# Changing a nanobody against the FdxN element excision controlling factor protein

The target is the bacterial FdxN element excision controlling factor protein: MDCQVESYQAIAQEIINDYARYQPSLGEIELRAIADGDSYLLISFGWNGDRRVHSTIIHLRIVDGKFWIERDETEEGVTQDLLERNVPKSDIVLAFYHPEDRKLTEFANA

The starting binder is a nanobody: QVQLQESGGGLVQPGGSLRLSCAASGDMKRFVEVGWYRQAPGHQRELVAVKPRFLGPMYTESVKGRFTISRDNARKMVYLQMNSLKPEDTAVYYCNARKFPGLRSPGDEYDYWGQGTQVTVSS

The predicted pose of the binder on its target:
Amino acid sequence: MDCQVESYQAIAQEIINDYARYQPSLGEIELRAIADGDSYLLISFGWNGDRRVHSTIIHLRIVDGKFWIERDETEEGVTQDLLERNVPKSDIVLAFYHPEDRKLTEFANA
Amino acid sequence: QVQLQESGGGLVQPGGSLRLSCAASGDMKRFVEVGWYRQAPGHQRELVAVKPRFLGPMYTESVKGRFTISRDNARKMVYLQMNSLKPEDTAVYYCNARKFPGLRSPGDEYDYWGQGTQVTVSS
């Protein structure tokens, strides 16, 4: 349990750090990886011309040895990044779905 | 190995429209950004439009409001809808895809380019 939690913490940190290294070819947008406790965030902010850009792209939590995906604005989902790192579906909660809707997925309810 | 192939270029009158397509031979889900660039004779290749994987589309000022970039990961396609075309839009248009570094070392990105498709707007 503790070894797996430490491994999952490293995976979460690596994922948001990897996303944060991306530099868009156009616009003045910055991506920042922020971790506090077992919460991991990727924030975008900056300017697209005169338009203010500011949003949370990814919000992952580690709760009781499982990944809770609270927010994911990526097109294919951060779930794919977790699966590619051999996180089993039973350790992933799609927290952006209502609990009743999670029962219809192959992922964990809680 | 990813290959990109553009199509949809041609000759059009000012004010007309064209839709460029770019077919990818690989999994587009791992590209952090897809885009269109163009190069007119005697000029450097310039950015036209990009669609980041997890941000909205972005356009250079000269095409904003006239061009729309989109991607269809299921069909492995990138599109550029070009409306209200002007003679200064005449160029060879190139599809570009940048692979997500993911688990790779920082700063290592893979750029993939198509062969280009000619767009000519008659003056």

Residues are numbered sequentially along each chain, without an antibody numbering scheme. All structures and effects on binding are computed, not measured.

The site centres on the target's Tyr19 and Tyr22, where a helix gives way to a loop carrying Ser25 and Leu26. Binder Phe54, in CDR2, lies against both tyrosines and the target's Leu31, Ile57 and Thr74. Around this largely hydrophobic patch, the binder forms salt bridges with target Glu75 and Glu84.

Each design alters the incumbent, the best binder so far. Changed residues always belong to the binder.

## Design 1: Met58 to Trp

Met58, in CDR2, rests against target Pro24 and Leu26. Scoring the change to Trp suggests much poorer binding, and the starting binder stays. No reliable complex emerges; the rigid indole may not fit where a flexible methionine does.

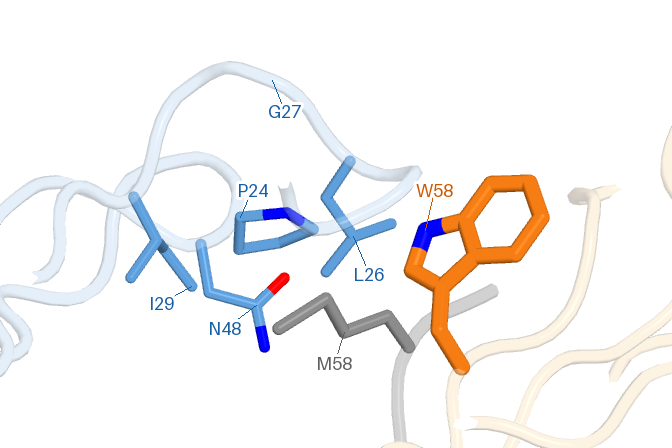
Met58 to Trp near target Pro24 and Leu26, with the old side chain gray, the new one orange and target residues blue. In every panel, a dashed line is a polar contact in that particular model; the text goes by what most predictions agree on, which may be fewer bonds.

## Design 2: Arg53 to Lys, Leu103 to Ala, Pro106 to Gly

Arg53, in CDR2, lies against target Tyr19 and hydrogen-bonds to it. In CDR3, Leu103 grazes target Glu14 and Asp18, while Pro106 has no lasting contact. Compared with the incumbent, this design gives roughly equivalent predicted binding and is set aside.

Lys53 only brushes target Glu75 and Glu76, Ala103 grazes target Arg21, and Gly106 stays free. The arginine's hydrogen bond appears dispensable.

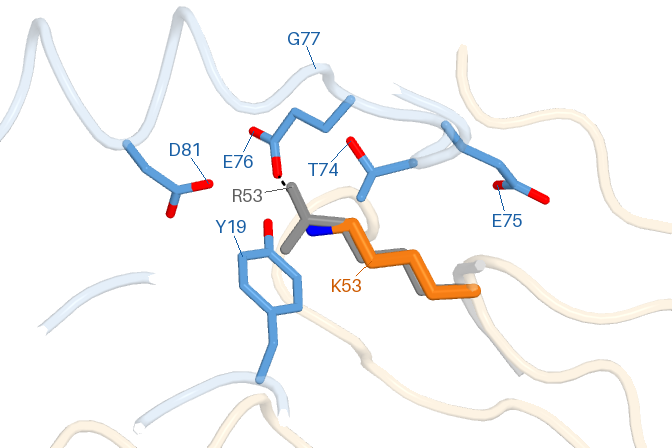
Arg53 to Lys near target Tyr19, Glu75 and Glu76.

## Design 3: Arg53 to Lys, Leu103 to Val

Lys again replaces the arginine on target Tyr19, while Val replaces the lightly engaged Leu103. With these changes we see tighter predicted binding, and both carry forward.

Lys53 hydrogen-bonds to the backbone of target Thr74 and lies against that residue and Glu75. Val103 just reaches target Asp81. Binder Val50 gains contact with target Leu26, and binder Phe100 loses target Asp18. Since Design 2 also has Lys53, the difference presumably involves positions 103 and 106, though their contacts do not explain it.

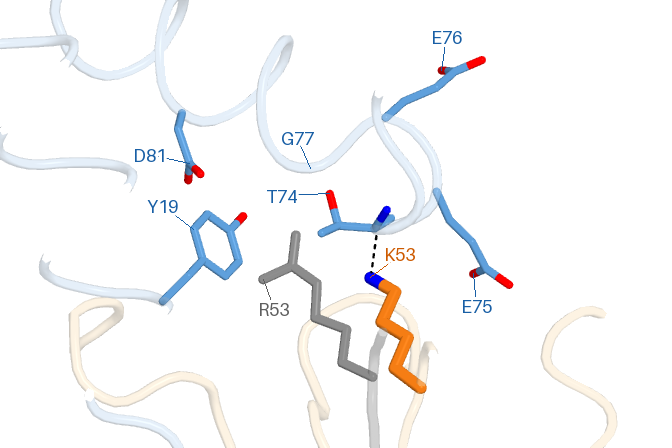
Arg53 to Lys near target Tyr19, Thr74 and Glu75.

## Design 4: Arg98 to Leu, Phe100 to Ser

In CDR3, Arg98 hydrogen-bonds to the target's Ser25 and Gln23 backbone, and Phe100 rests on target Tyr19. Given both changes, the model expects essentially unaltered binding, so the incumbent stays.

Leu98 merely grazes target Ser25, and Ser100 has no stable partner. The lost contacts therefore seem secondary.

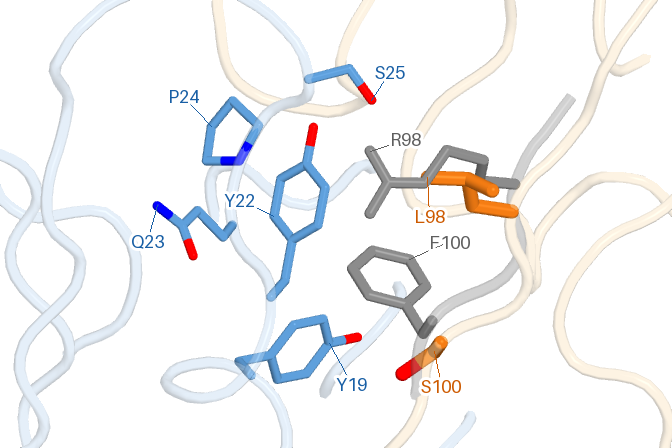
Arg98 to Leu and Phe100 to Ser near target Tyr19, Gln23 and Ser25.

## Design 5: Leu55 to Thr, Phe100 to Leu

Leu55, in CDR2, meets Ile29 on a target strand, while Phe100 meets target Tyr19. Predicted affinity worsens greatly, and the pair is dropped.

The model cannot place the binder with confidence. Small, polar Thr may cover target Ile29 poorly, but this design alone cannot separate the changes.

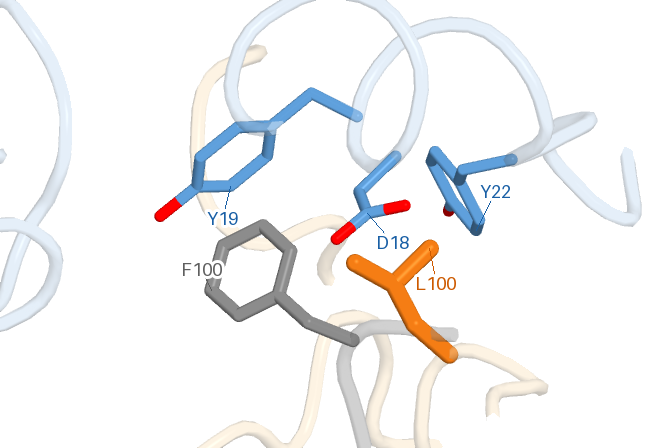
Phe100 to Leu near target Asp18, Tyr19 and Tyr22.

## Design 6: Met58 to Glu

In the incumbent, Met58 lies against target Leu26 and Ile29. Scoring Glu here suggests far poorer binding, so Met stays. There is no dependable pose, plausibly because these hydrocarbon side chains cannot compensate a carboxylate for losing its water.

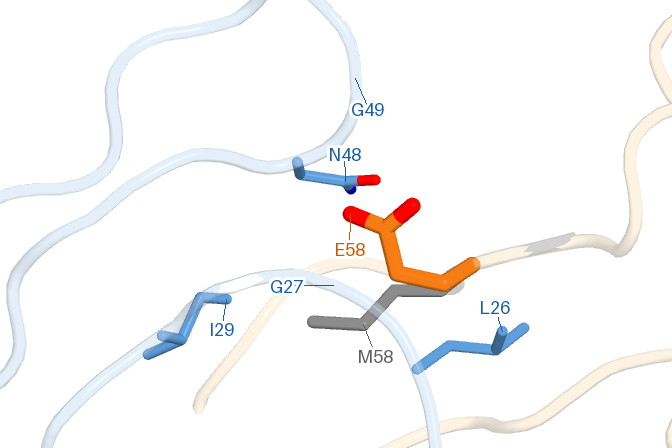
Met58 to Glu, overlaid on the incumbent's pose, near target Leu26 and Ile29.

## Design 7: Arg30 to Gly, Gly56 to Arg, Arg98 to Ser

Arg30, in CDR1, forms a salt bridge with target Glu84. Gly56, in CDR2, grazes target Asn48, and Arg98 bonds to target Gln23 and Ser25. Against the incumbent, the trio produces much looser predicted binding and is discarded.

No convincing complex forms. Design 4 tolerates losing Arg98, so suspicion falls more on the missing salt bridge or the added bulk and charge at position 56.

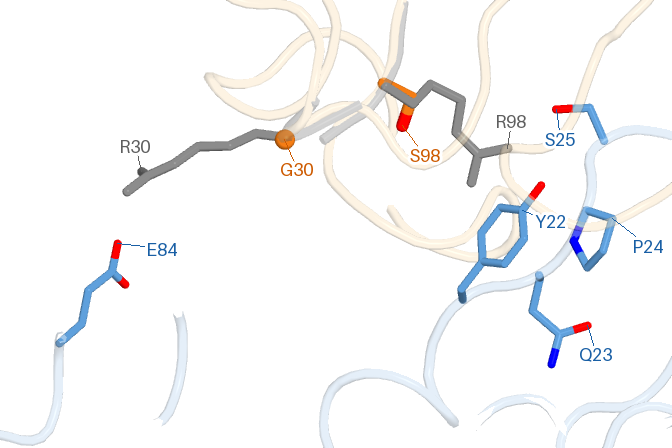
Arg98 to Ser and Arg30 to Gly, overlaid on the incumbent's pose, near target Gln23, Ser25 and Glu84.

## Design 8: Met58 to Gly

Gly removes the side chain covering target Leu26 and Ile29. If we introduce it, predicted binding becomes far looser, and Met stays.

The pose is again uncertain. With Trp, Glu and Gly all disfavored, this position seems to need a moderately sized hydrophobic side chain.

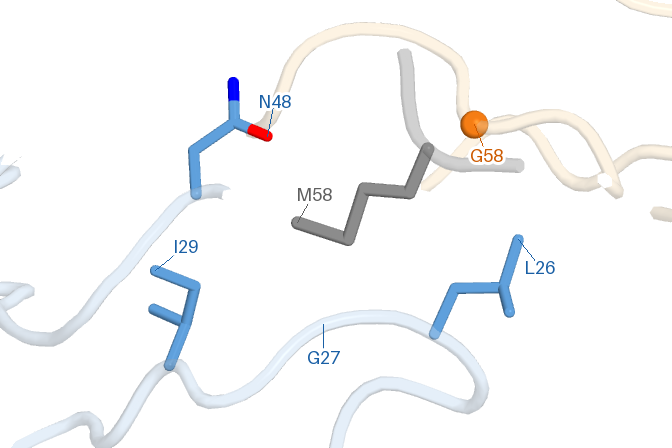
Met58 to Gly near target Leu26 and Ile29.

## Design 9: Phe100 to Val

Phe100 contacts target Tyr19. Given Val instead, the model expects about the same binding, and the change is not kept.

Val100 touches target Asp18 and Tyr19, and binder Arg30 gains a salt bridge with target Asp81. The aromatic ring appears unnecessary, and extra contacts need not improve a prediction.

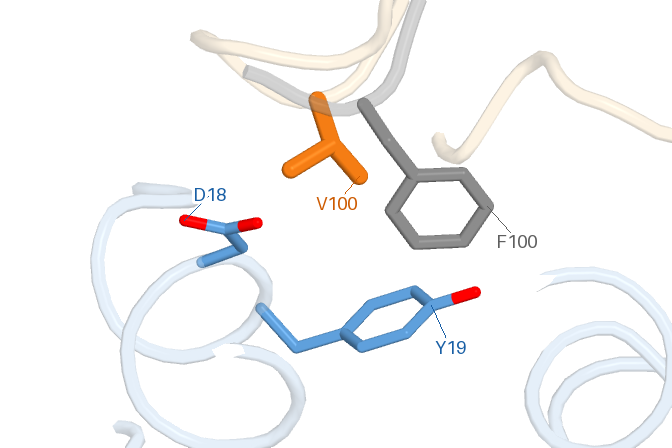
Phe100 to Val near target Asp18 and Tyr19.

## Design 10: Gly56 to Asp, Phe100 to Leu

Gly56 only brushes target Asn48, and Phe100 sits on target Tyr19. Predicted affinity improves, making this the incumbent.

Asp56 forms a salt bridge with target Arg51, while Leu100 nestles against target Asp18, Tyr19 and Tyr22. Binder Arg30 pairs with target Asp81, and the backbone of binder Pro101 hydrogen-bonds to target Arg21. Charge pairing, better packing or both could explain the gain. Leu100's acceptance here also points to Thr55 as the problem in Design 5.

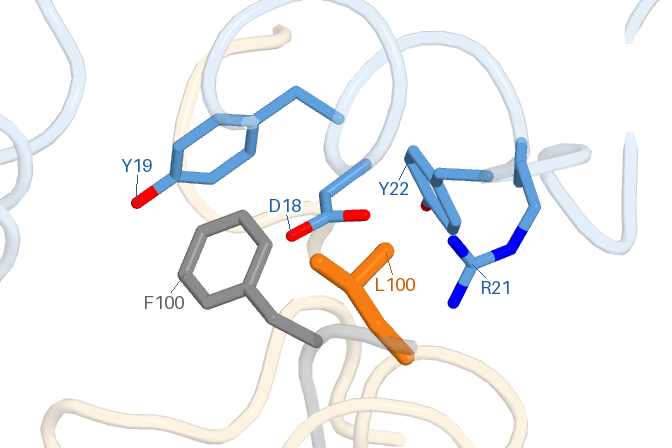
Phe100 to Leu near target Asp18, Tyr19, Arg21 and Tyr22.

## Design 11: Val32 to Asp, Val103 to Asn

Val32, in CDR1, leans on target Tyr22, while Val103 skims target Glu14, Asp18 and Arg21. Scoring suggests much poorer binding, and neither change is kept.

No trustworthy pose results. Burying a charge against the tyrosine ring is the likelier cause, though Asn103 may contribute.

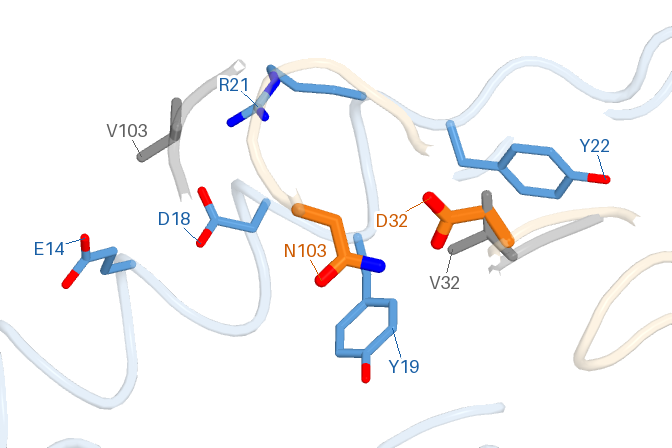
Val32 to Asp and Val103 to Asn, overlaid on the incumbent's pose, near target Glu14, Asp18 and Tyr22.

## Design 12: Leu55 to Arg, Arg104 to His

Leu55 contacts target Ile29, and Arg104, in CDR3, sits near the like-charged target Arg85. Compared with the incumbent, this pair gives far looser modelled binding and is dropped.

The binder finds no settled position. His should ease the charge repulsion, so placing Arg55 against a hydrophobic surface is the more probable cost.

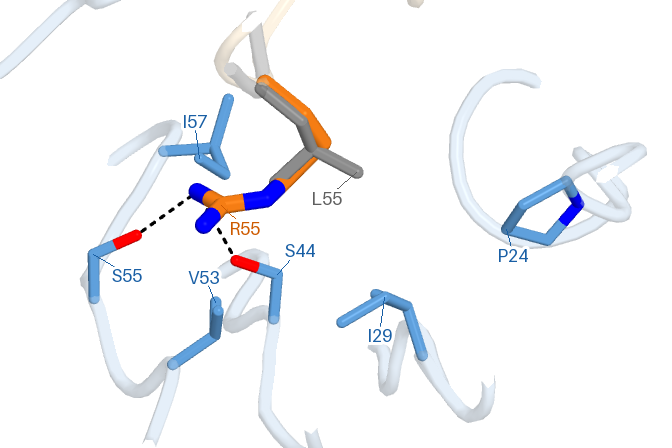
Leu55 to Arg near target Pro24, Ile29 and Val53.

## Design 13: Glu33 to Gln, Pro101 to Ile

Glu33, in CDR1, hydrogen-bonds to target Tyr22 and Ser25, including the serine's backbone. Pro101's backbone bonds to target Arg21. If we introduce both changes, predicted binding loosens sharply, and the incumbent stays.

The complex is uncertain. Gln preserves Glu's shape but removes its charge and swaps an acceptor for a donor, which could disrupt these bonds.

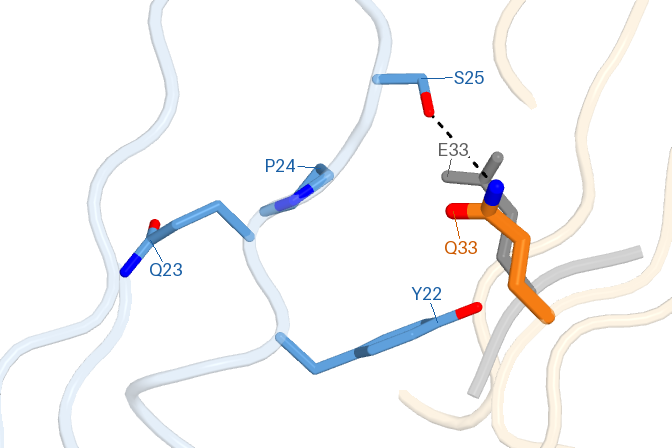
Glu33 to Gln near target Tyr22 and Ser25.

## Design 14: Pro101 to Ile, Arg104 to Asn

Pro101 bonds to target Arg21, and Arg104 neighbors target Arg85. Given these changes, expected binding is about unaltered, and neither is retained.

Ile101 grazes target Asp18 and Arg21, while Asn104 has no consistent contact. Tolerance of Ile101 here implicates Gln33 in Design 13.

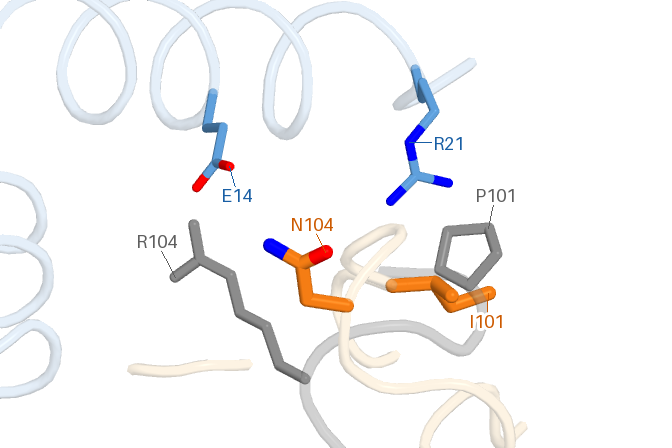
Pro101 to Ile and Arg104 to Asn near target Glu14 and Arg21, with the incumbent overlaid on the new pose.

## Design 15: Leu55 to Phe, Pro57 to Lys

In CDR2, Leu55 meets target Ile29, and Pro57's backbone hydrogen-bonds to target Asn48. Computed affinity worsens greatly, so both original residues stay.

Phe55 reaches target Pro24, Ile29, Ser44 and Val53, but Lys57 holds no contact. Packing disappears between binder Glu33 and target Ser25 and between binder Pro52 and target Tyr22, as does binder Pro101's bond to target Arg21. The larger ring or the loss of proline's rigidity may displace the binder.

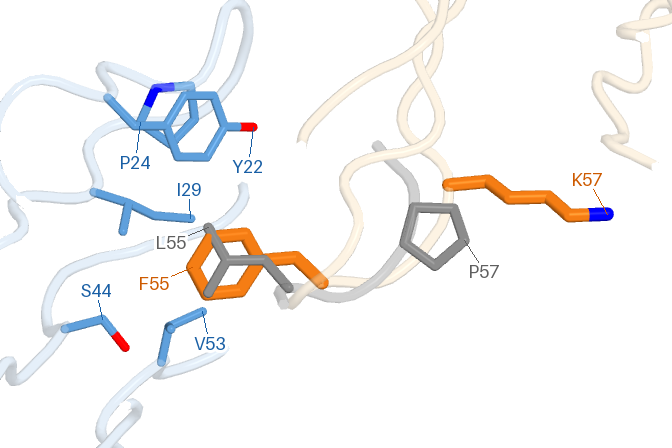
Leu55 to Phe and Pro57 to Lys near target Pro24, Ile29, Ser44 and Val53.

## Design 16: Val32 to Ile

Val32 rests on target Tyr22. Scoring Ile here suggests better binding, and it carries forward.

Ile32 contacts both target Tyr19 and Tyr22, although binder Phe54 loses contact with target Glu73. The extra carbon probably fills space beside the rings, a hydrophobic preference consistent with Design 11.

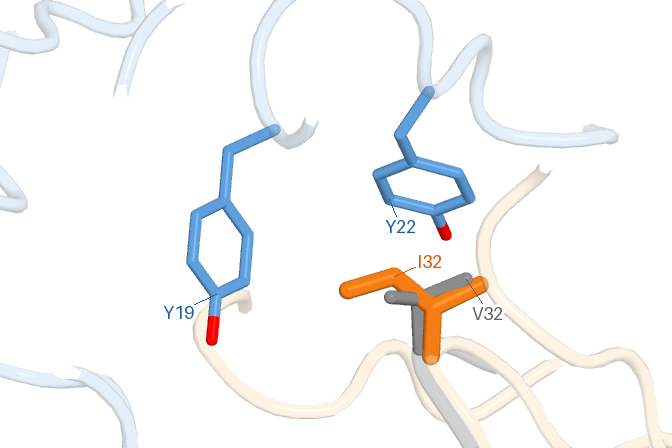
Val32 to Ile near target Tyr19 and Tyr22.

## Design 17: Arg30 to Lys, Pro101 to Phe, Gly102 to Ser

Arg30 pairs with target Asp81 and Glu84. In CDR3, Pro101 now only grazes target Asp18 and Arg21, and Gly102 brushes the latter. Against the incumbent, the changes produce tighter predicted binding, and all are kept.

Lys30 retains the bridge to target Glu84, while Phe101 and Ser102 touch the target only lightly. Binder Val103 and Arg104 gain packing against target Glu14 and Arg85, respectively. CDR3 may be seated better, but no single change can take the credit.

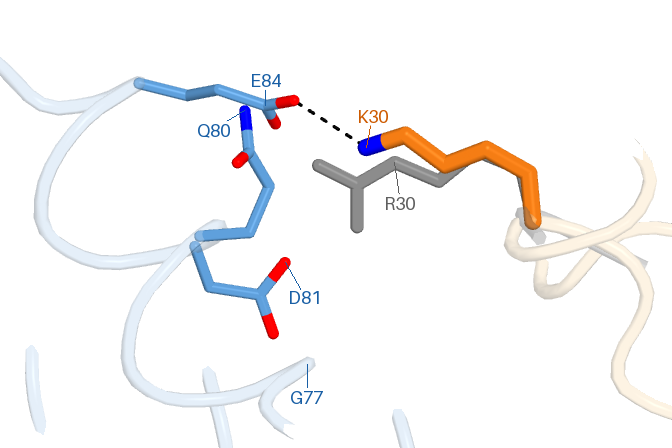
Arg30 to Lys near target Asp81 and Glu84.

## Design 18: Glu33 to Gln, Arg104 to Tyr

Glu33 bonds to target Tyr22 and Ser25. Arg104 now forms a salt bridge with target Glu14 and lies against target Arg85. With both replaced, we see far looser predicted binding, and the incumbent stays.

No reliable pose remains. Gln33 again accompanies a large decline, suggesting that the carboxylate matters, though the lost salt bridge may also count.

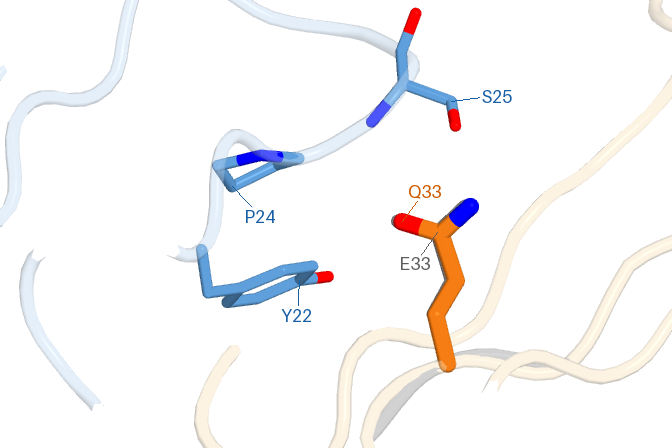
Glu33 to Gln, overlaid on the incumbent's pose, near target Tyr22 and Ser25.

## Design 19: Ser105 to Glu, Asp108 to Gly

Neither CDR3 residue consistently touches the target. Given both changes, the model expects much the same binding, and they are not adopted. The replacements also stay clear of the target, which probably explains the indifference.

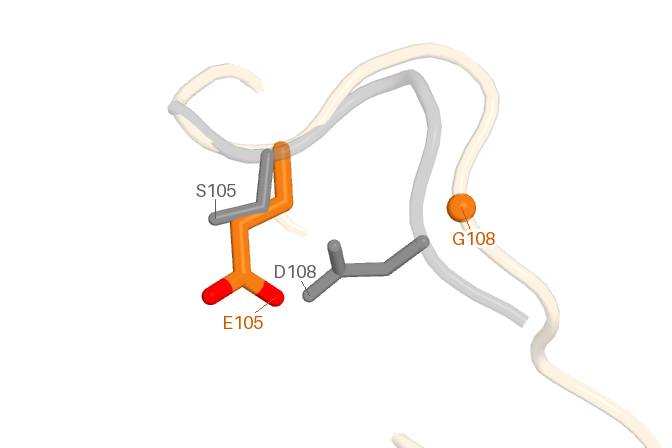
Ser105 to Glu and Asp108 to Gly, with no target residue close enough to draw.

## The resulting binder

Design 17 is the best overall, with predicted binding far better than the start and a confidently modelled interface. It carries Arg30 to Lys, Val32 to Ile, Arg53 to Lys, Gly56 to Asp, Phe100 to Leu, Pro101 to Phe, Gly102 to Ser and Leu103 to Val.

Its sequence is: QVQLQESGGGLVQPGGSLRLSCAASGDMKKFIEVGWYRQAPGHQRELVAVKPKFLDPMYTESVKGRFTISRDNARKMVYLQMNSLKPEDTAVYYCNARKLFSVRSPGDEYDYWGQGTQVTVSS

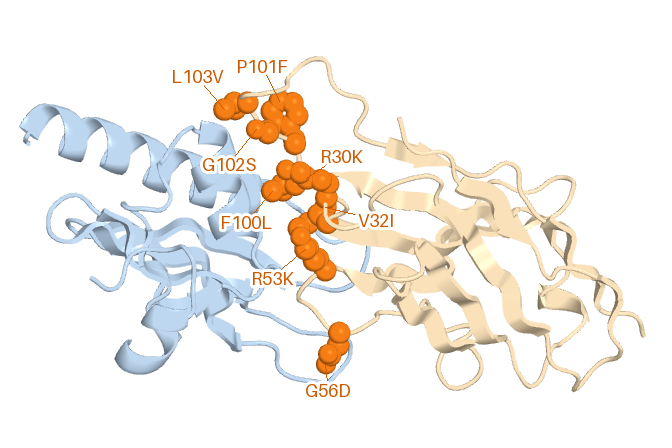
The final complex, with the target pale blue, the binder pale orange and side chains that differ from the start as orange spheres.

## What this target wants

The predictions favor a closely fitted hydrophobic centre. Binder Ile32, Leu100 and Phe54 (never varied) together cover target Tyr19 and Tyr22, while binder Leu55 and Met58 cover target Ile29 and Leu26. Size matters: Ile improves on Val at position 32, whereas Trp and Gly both fare far worse than Met at 58.

Around that centre, they favor matched polar partners, especially binder Glu33 for target Tyr22 and Ser25. The best design also pairs binder Lys30, Asp56 and Arg104 with target Glu84, Arg51 and Glu14, respectively, and binder Lys53 with the target's Thr74 backbone, though none of these is tested alone.

CDR3 is comparatively forgiving. The predictions argue against charged or much resized side chains at binder position 58 and, on the evidence of combined changes, against polar or bulkier residues at 55, a negative charge at 32 and loss of the carboxylate at 33.